Scientist: The target is bacterial RNA polymerase, possibly just one domain of it. Where does our 65-residue minibinder sit?

Target sequence: MSNDFYITSILPHAGLIIKLCRAYTDSQQDFEDFYQEACLQIWKSRDAFQEKSKWSTWIYRITLNVCLTLNKRNKRRNNIPETLHEESEKNTAFKNEDLNLLYDAIKKLSETDRAIILLHLEENPYKEIAAIIGTSTNNIAVRINRIKKQLKILLDGKIN

Starting binder sequence: SIDELFRMAGLSPESDPEGRRLRESGDPADAAAQARHDSMTPDETLDELYRNLNANNPTYQDDDQ

Co-folded model of the target and the binder:
Amino acid sequence: MSNDFYITSILPHAGLIIKLCRAYTDSQQDFEDFYQEACLQIWKSRDAFQEKSKWSTWIYRITLNVCLTLNKRNKRRNNIPETLHEESEKNTAFKNEDLNLLYDAIKKLSETDRAIILLHLEENPYKEIAAIIGTSTNNIAVRINRIKKQLKILLDGKIN
Amino acid sequence: SIDELFRMAGLSPESDPEGRRLRESGDPADAAAQARHDSMTPDETLDELYRNLNANNPTYQDDDQ
């Protein structure tokens, strides 16, 4: 992959790509593997982009596909609950420790709910999230509200 | 507090008036779609998401290693 394509077309969107890759991995090594693979697939697919969506939407869909596919592969190989990987708890993505705790709670959501709330946190419009997920905007709004309640339960007792 | 964290992250109710409006404007078709989604298992919702991603994007090739 050329550095020019990375800098101009991927790097401006790296914030969400990183958050997605962090949300589906439990180690720095897996994170780096997911991020590299996502970038590779975005580059490989660049000529297939037909501007039927925003470029950001296109790359977020590719990134999600990579993360879900590789996460499913990892679960199949390990056949072990993810809670056995204690080193996966070392999250320093944010200076604010409460934000790190929020993102740790997000990792405990189902794979689909993780995607929904991360897209919402990155300020994607409800119609864009609905198109990615394949449902109505009202359904996304109801689901996000339920996810917020779930997150409060998961965070209870961890934030003063 | 959790409420302060949600406000800072943009998850508070006051930071999401469109989400509130959409939930309150419920279309009968949307209600049916929500009931269908609520009846799905986590694996079923994941399979549906995976199909939607592949139907509208380049297929990620699992065996390219």

Colleague: Across a broad, mostly helical surface. The binder's first three helices meet target residues including L99, Y126, V142 and K148, while its fourth helix and tail reach the target's R61, L68, R73 and I133. All structures and binding outcomes here are computed predictions, not measurements.

Scientist: With Q to H at binder position 34, is binding tightened or loosened?

Colleague: Seemingly neither, by the prediction. Q34, in helix 3, hydrogen-bonds to the target's N139 and rests against V142. Histidine touches both but loses the hydrogen bond, which suggests that bond is dispensable. The starting design remains the running best.

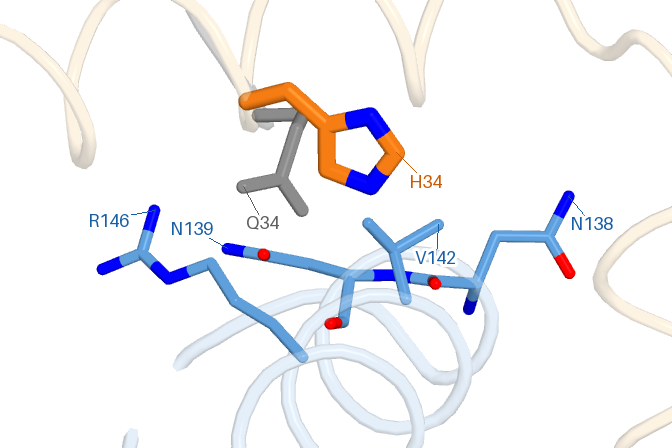
Q to H at position 34, with the old side chain gray, the new one orange, and target residues N138, N139, V142 and R146 blue. Each close-up shows one of several predicted models, with close polar atoms joined by dashes; the discussion ignores those that don't recur across predictions.

Scientist: What happens to binding if we go with Q to E at position 34?

Colleague: Predicted binding is roughly unchanged. Glutamate stays against the target's V142 and trades the N139 hydrogen bond for a salt bridge with R146. The binder's H37 also gains a hydrogen bond to target R143. These exchanges bring no net benefit, so Q34 stays.

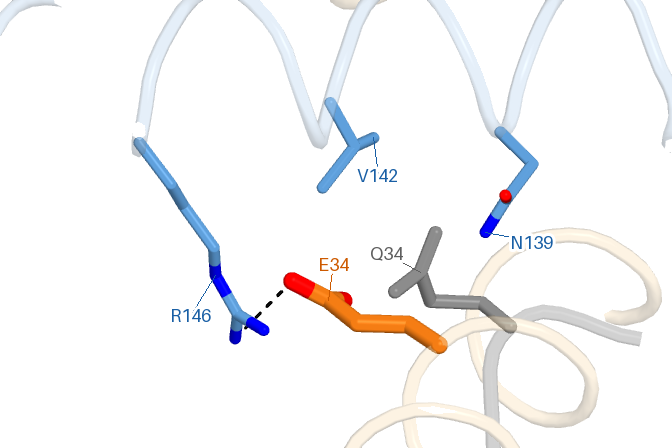
Q to E at position 34, with target residues N139, V142 and R146.

Scientist: What happens to affinity when D to E at position 62 is introduced?

Colleague: Computed affinity holds steady. D62, in the binder's tail, forms a salt bridge with target R73, whereas glutamate finds no lasting partner. That bridge apparently contributes little. We keep D62.

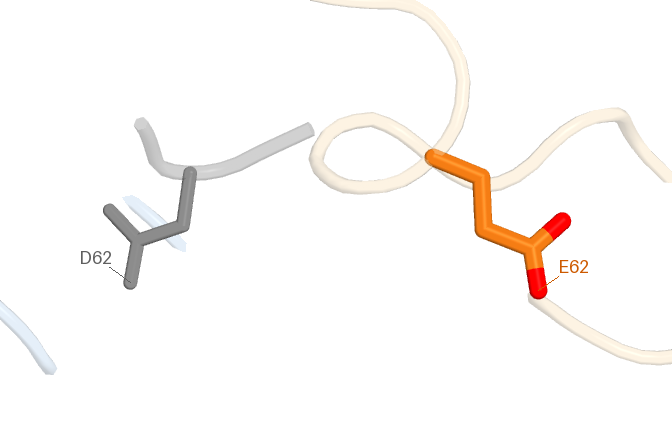
D to E at position 62, with the old binder laid onto the new pose.

Scientist: Would the mutant with N to M at position 52 outcompete the running best?

Colleague: No, it is predicted to lose. N52, in helix 4, lies against the target's I133 and G134 and hydrogen-bonds to the I133 backbone. Methionine's side chain cannot donate that bond, a possible cause, but the mutant's placement is too uncertain to read its contacts.

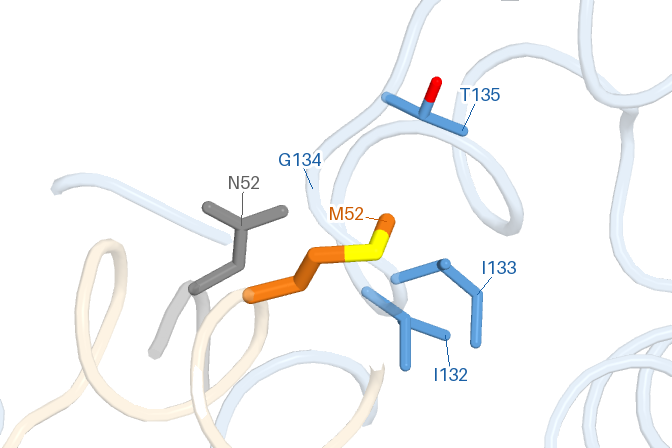
N to M at position 52, with target residues I132, I133, G134 and T135.

Scientist: Can you tell me whether P to G at position 58 improves or worsens binding?

Colleague: Neither; it looks neutral in the model. This tail proline leans on the target's S45 and W58, while glycine only grazes W58. That packing seems to matter little, and P58 stays.

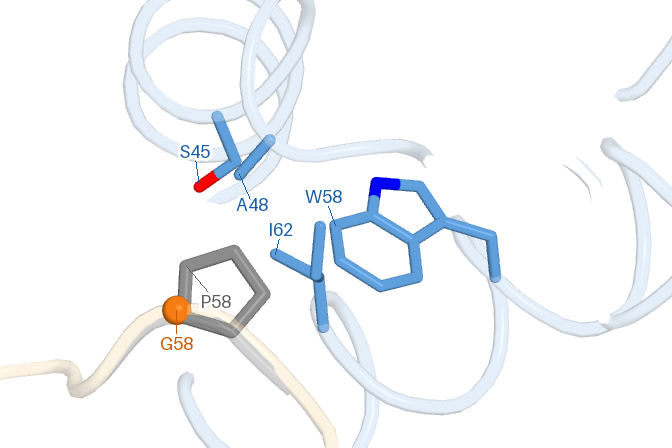
P to G at position 58, with target residues S45, A48, W58 and I62.

Scientist: Tell me what N to Q at position 52 does to affinity.

Colleague: It lowers predicted affinity, and no reliable bound arrangement emerges. Glutamine keeps the amide but adds a carbon to its reach. Since methionine is also longer than asparagine, I infer that the target backbone at I133 suits a short polar side chain. N52 stays.

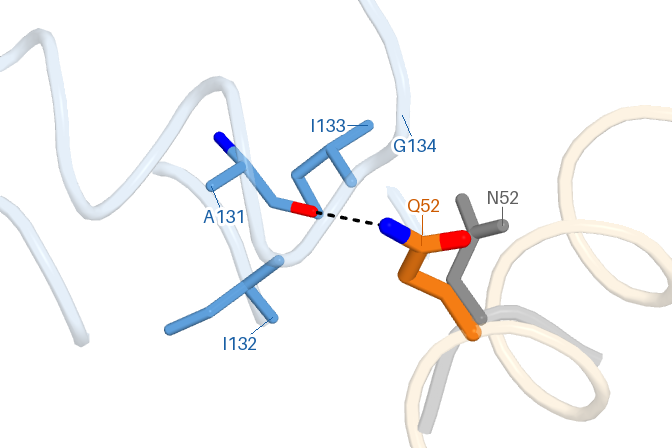
N to Q at position 52, with target residues A131, I132, I133 and G134.

Scientist: With N to H at position 54, is binding tightened or loosened?

Colleague: Neither, as modelled. N54, in helix 4, hydrogen-bonds to target N65, and histidine makes no persistent contact. This bond seems expendable too, but with nothing gained, we keep N54.

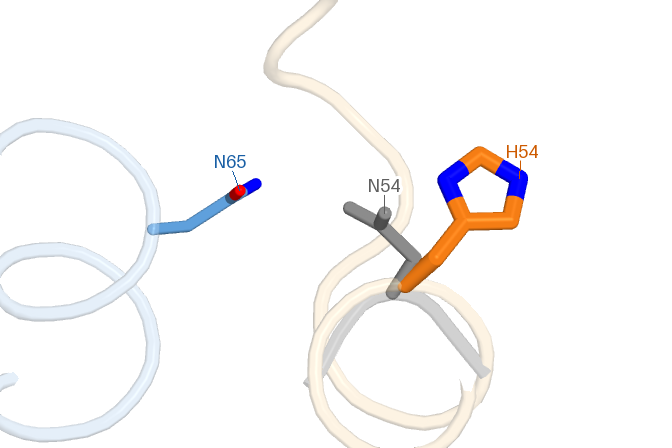
N to H at position 54, with target residue N65.

Scientist: What happens to binding if we go with Q to M at position 34?

Colleague: Predicted binding improves. Methionine gives up the hydrogen bond to target N139 and lies along N139, V142, R143 and R146. Arginines have hydrocarbon stems beneath their charged tips, so a flexible nonpolar chain may suit this patch better than glutamine, histidine or glutamate. The M34 mutant becomes the running best.

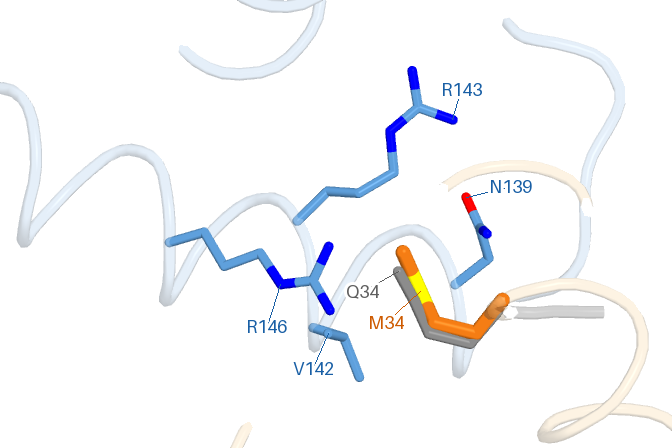
Q to M at position 34, with target residues N139, V142, R143 and R146.

Scientist: What happens to affinity when L to Y at position 53 is introduced?

Colleague: Predicted affinity falls sharply. L53, in helix 4, nestles among the target's R61, L64 and N65. With tyrosine, the binder cannot be placed with confidence. Perhaps the larger ring and its hydroxyl do not fit the space leucine fills. L53 stays.

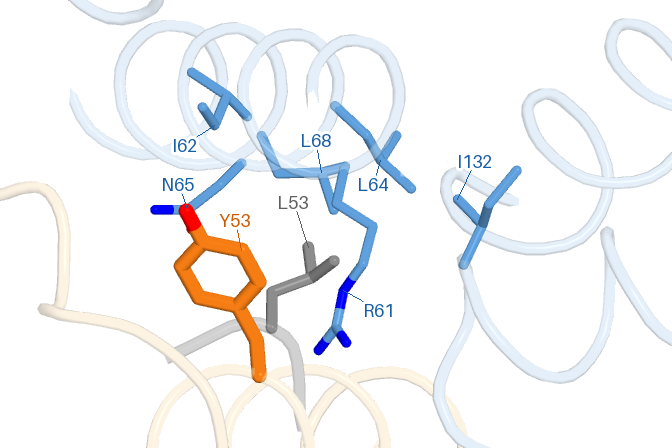
L to Y at position 53, with target residues including R61, L64, N65 and L68.

Scientist: Would the mutant with L to F at position 46 outcompete the running best?

Colleague: No, it would be expected to lose. L46, also in helix 4, touches the target's L68 and E111. Phenylalanine keeps both and reaches K72, while hydrogen bonds appear from binder D30 to target N138 and from the binder's T45 backbone to target T112. These added contacts don't explain the decline. We keep leucine.

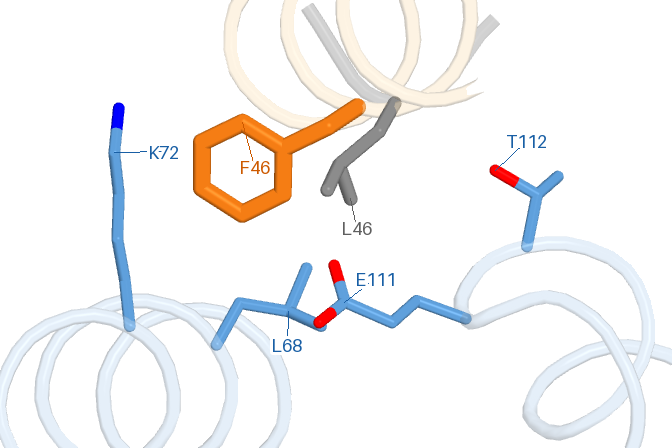
L to F at position 46, with target residues L68, K72, E111 and T112.

Scientist: Can you tell me whether D to I at position 16 improves or worsens binding?

Colleague: It greatly worsens predicted binding, leaving no trustworthy pose. D16, in the loop after helix 1, touches and hydrogen-bonds to the target's Y126 and forms a salt bridge with K148. Isoleucine can supply neither polar interaction, which plausibly accounts for the loss. D16 stays.

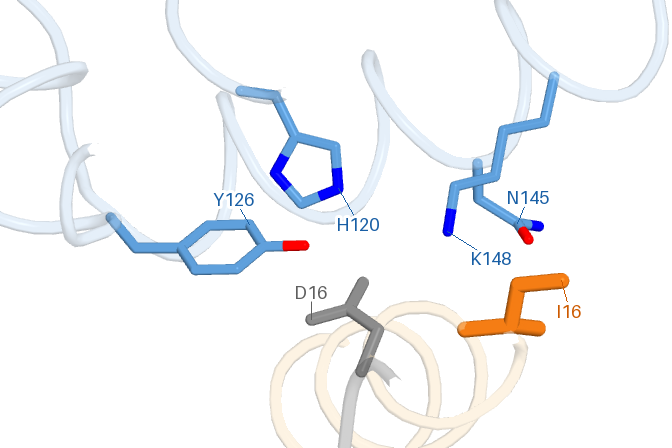
D to I at position 16, with the mutant laid onto the earlier design's pose beside target residues H120, Y126, N145 and K148.

Scientist: Tell me what L to I at position 5 does to affinity.

Colleague: It lowers computed affinity. L5, in helix 1, sits against the target's D98 and L99, and isoleucine exchanges L99 for L102. The binder's I2 and F6 gain packing, but its D3 loses a salt bridge with target K152, and its L22 a backbone hydrogen bond to target N138. Branching nearer the backbone may shift the helix. We keep L5.

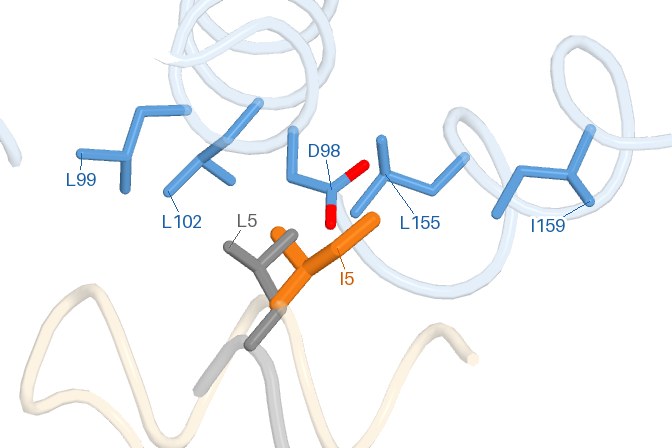
L to I at position 5, with target residues including D98, L99 and L102.

Scientist: With A to L at position 33, is binding tightened or loosened?

Colleague: Seemingly neither, in the prediction. A33, in helix 3, only brushes the target's N139, and leucine merely skims S136 and N139. Elsewhere, binder N56 gains contact with target R61, while binder M34 loses target R143. The extra bulk seems to find little to hold, so A33 stays.

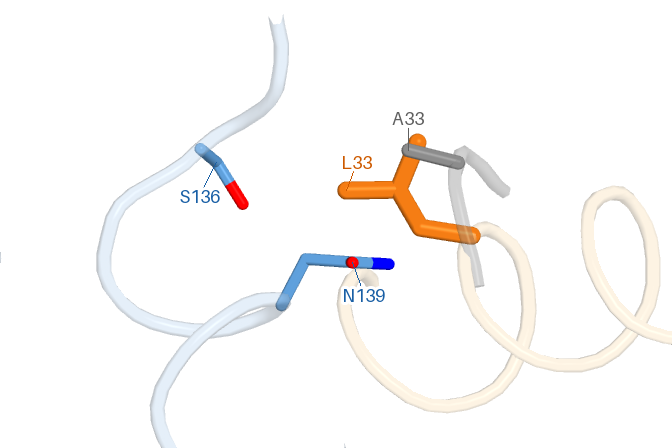
A to L at position 33, with target residues S136 and N139.

Scientist: What happens to binding if we go with D to Y at position 30?

Colleague: Predicted binding improves greatly. D30, in helix 3, hydrogen-bonds to the target's S136 and touches N138. Tyrosine drops that bond and spreads over N138, A141 and V142, probably covering nonpolar surface that aspartate cannot.

Its surroundings adjust too. The binder's E18 gains a hydrogen bond to the target's Y126 backbone, and binder A33 and H37 gain packing, while binder L22 and R23 give up some contacts. Y30 joins M34 in the running best.

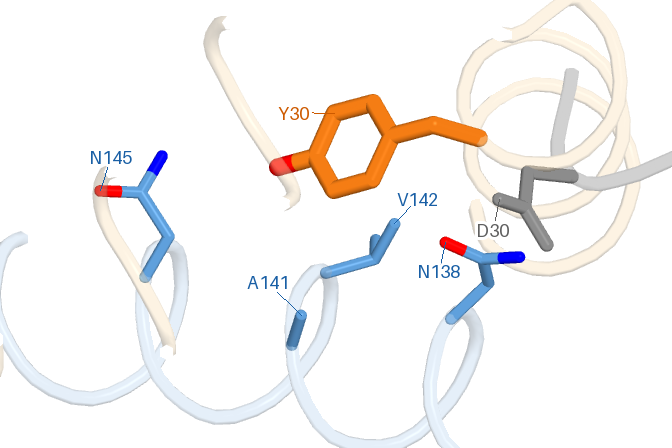
D to Y at position 30, with the old binder laid onto the new pose beside target residues N138, A141, V142 and N145.

Scientist: What happens to affinity when H to V at position 37 is introduced?

Colleague: Modelled affinity rises. H37, in helix 3, contacts the target's V142, R143 and R146. Valine keeps only V142 and R143, so the benefit may come from a compact side chain fitting more comfortably. V37 is carried forward.

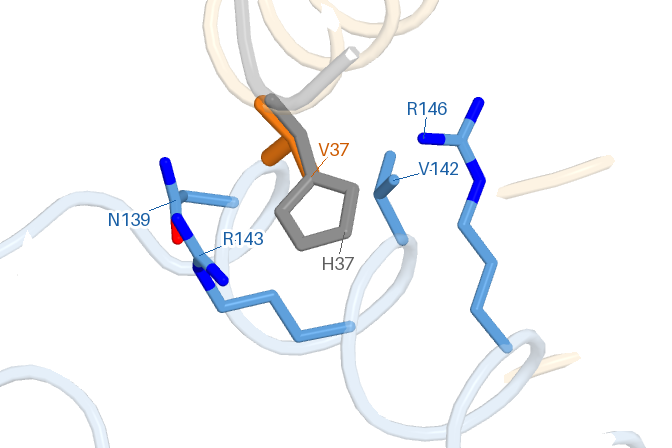
H to V at position 37, with target residues N139, V142, R143 and R146.

Scientist: Would the mutant with D to E at position 16 outcompete the running best?

Colleague: No, the prediction has it losing. Glutamate preserves the hydrogen bond to target Y126 and the salt bridge with K148, and adds a hydrogen bond to H120. However, packing against Y126 disappears both here and at binder L22. Binder L11 also loses target L102, and binder L53 its backbone bond to target R61. The longer chain may displace its neighbours, so charge alone seems insufficient. D16 stays.

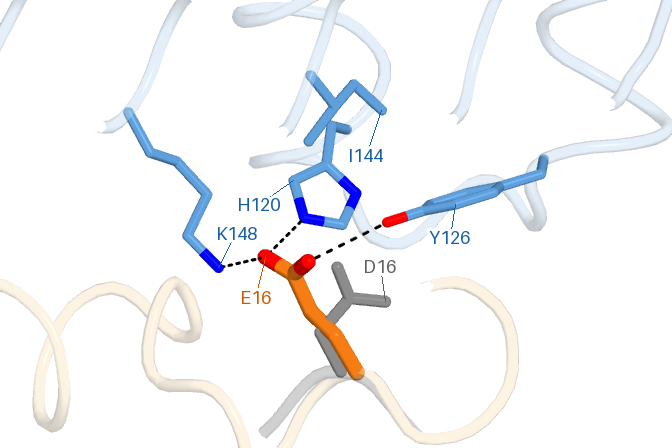
D to E at position 16, with target residues H120, Y126, I144 and K148.

Scientist: Can you tell me whether V to F at position 37 improves or worsens binding?

Colleague: It worsens computed binding. Phenylalanine retains the target's R143 but loses V142. The binder's Y30 also loses target N138, and its T45 parts from target T112 and R143. As with histidine, a ring may be too bulky here. We keep valine.

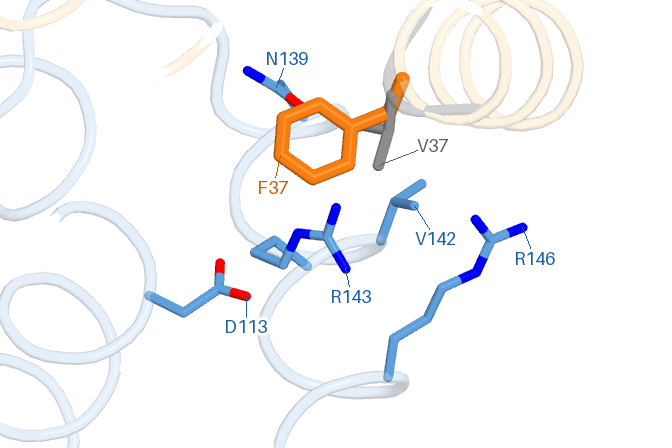
V to F at position 37, with target residues including V142, R143 and R146.

Scientist: Tell me what V to T at position 37 does to affinity.

Colleague: It leaves predicted affinity about unchanged. Threonine keeps the target's V142 and R143 and adds R146. Elsewhere, binder A33 gains some packing, while binder Y30, P58 and Y60 lose some. Threonine is shaped like valine, which suggests that a small branched shape matters more here than polarity. V37 stays.

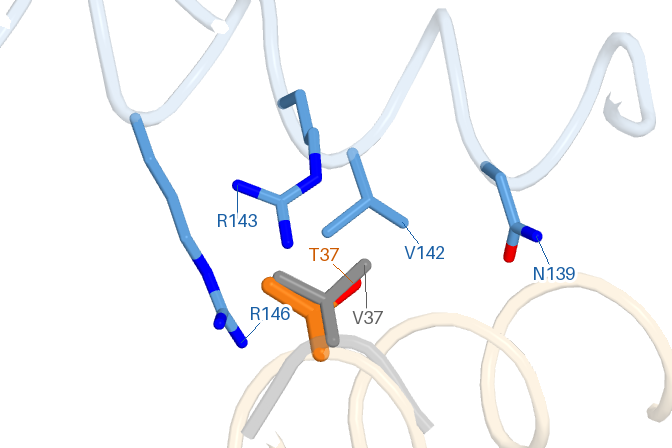
V to T at position 37, with target residues N139, V142, R143 and R146.

Scientist: Which design comes out best overall?

Colleague: The one combining D to Y at position 30, Q to M at position 34 and H to V at position 37. It is predicted to bind far better than the starting design, with a confidently modelled interface.

Its sequence: SIDELFRMAGLSPESDPEGRRLRESGDPAYAAAMARVDSMTPDETLDELYRNLNANNPTYQDDDQ

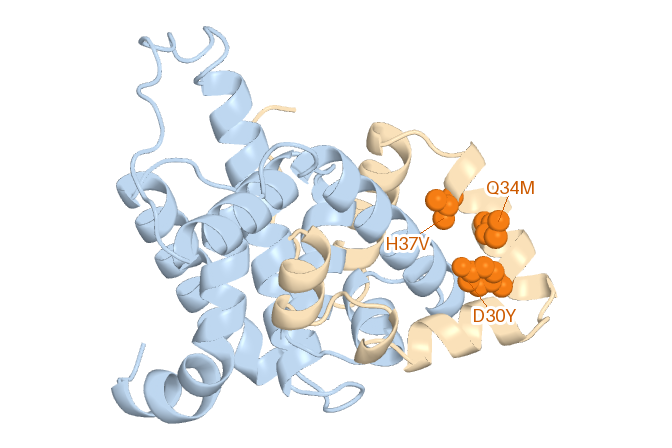
The whole final complex, with the target pale blue, the binder pale orange, and the substituted side chains Y30, M34 and V37 as orange spheres.

Scientist: So what does this target want from a binder?

Colleague: The predictions favor a largely nonpolar face on helix 3, gathered around the target's V142. That means tyrosine's broad ring at binder position 30, flexible methionine at 34, and a small branched residue, valine or threonine, at 37.

They also favor keeping the binder's short polar residues D16, facing target Y126 and K148, and N52, facing the target backbone around I133 and G134. Leucine is preferred at binder position 5, against target D98 and L99, and at 46 and 53, against target L68 and L64 respectively. Binder positions 33, 54, 58 and 62 tolerate the substitutions tried, without benefit.

The predictions argue against longer side chains at 16 and 52, isoleucine at 5, phenylalanine at 37 and 46, and above all isoleucine at 16 or tyrosine at 53. Across this surface, they appear to reward a side chain's fit more than simply adding contacts.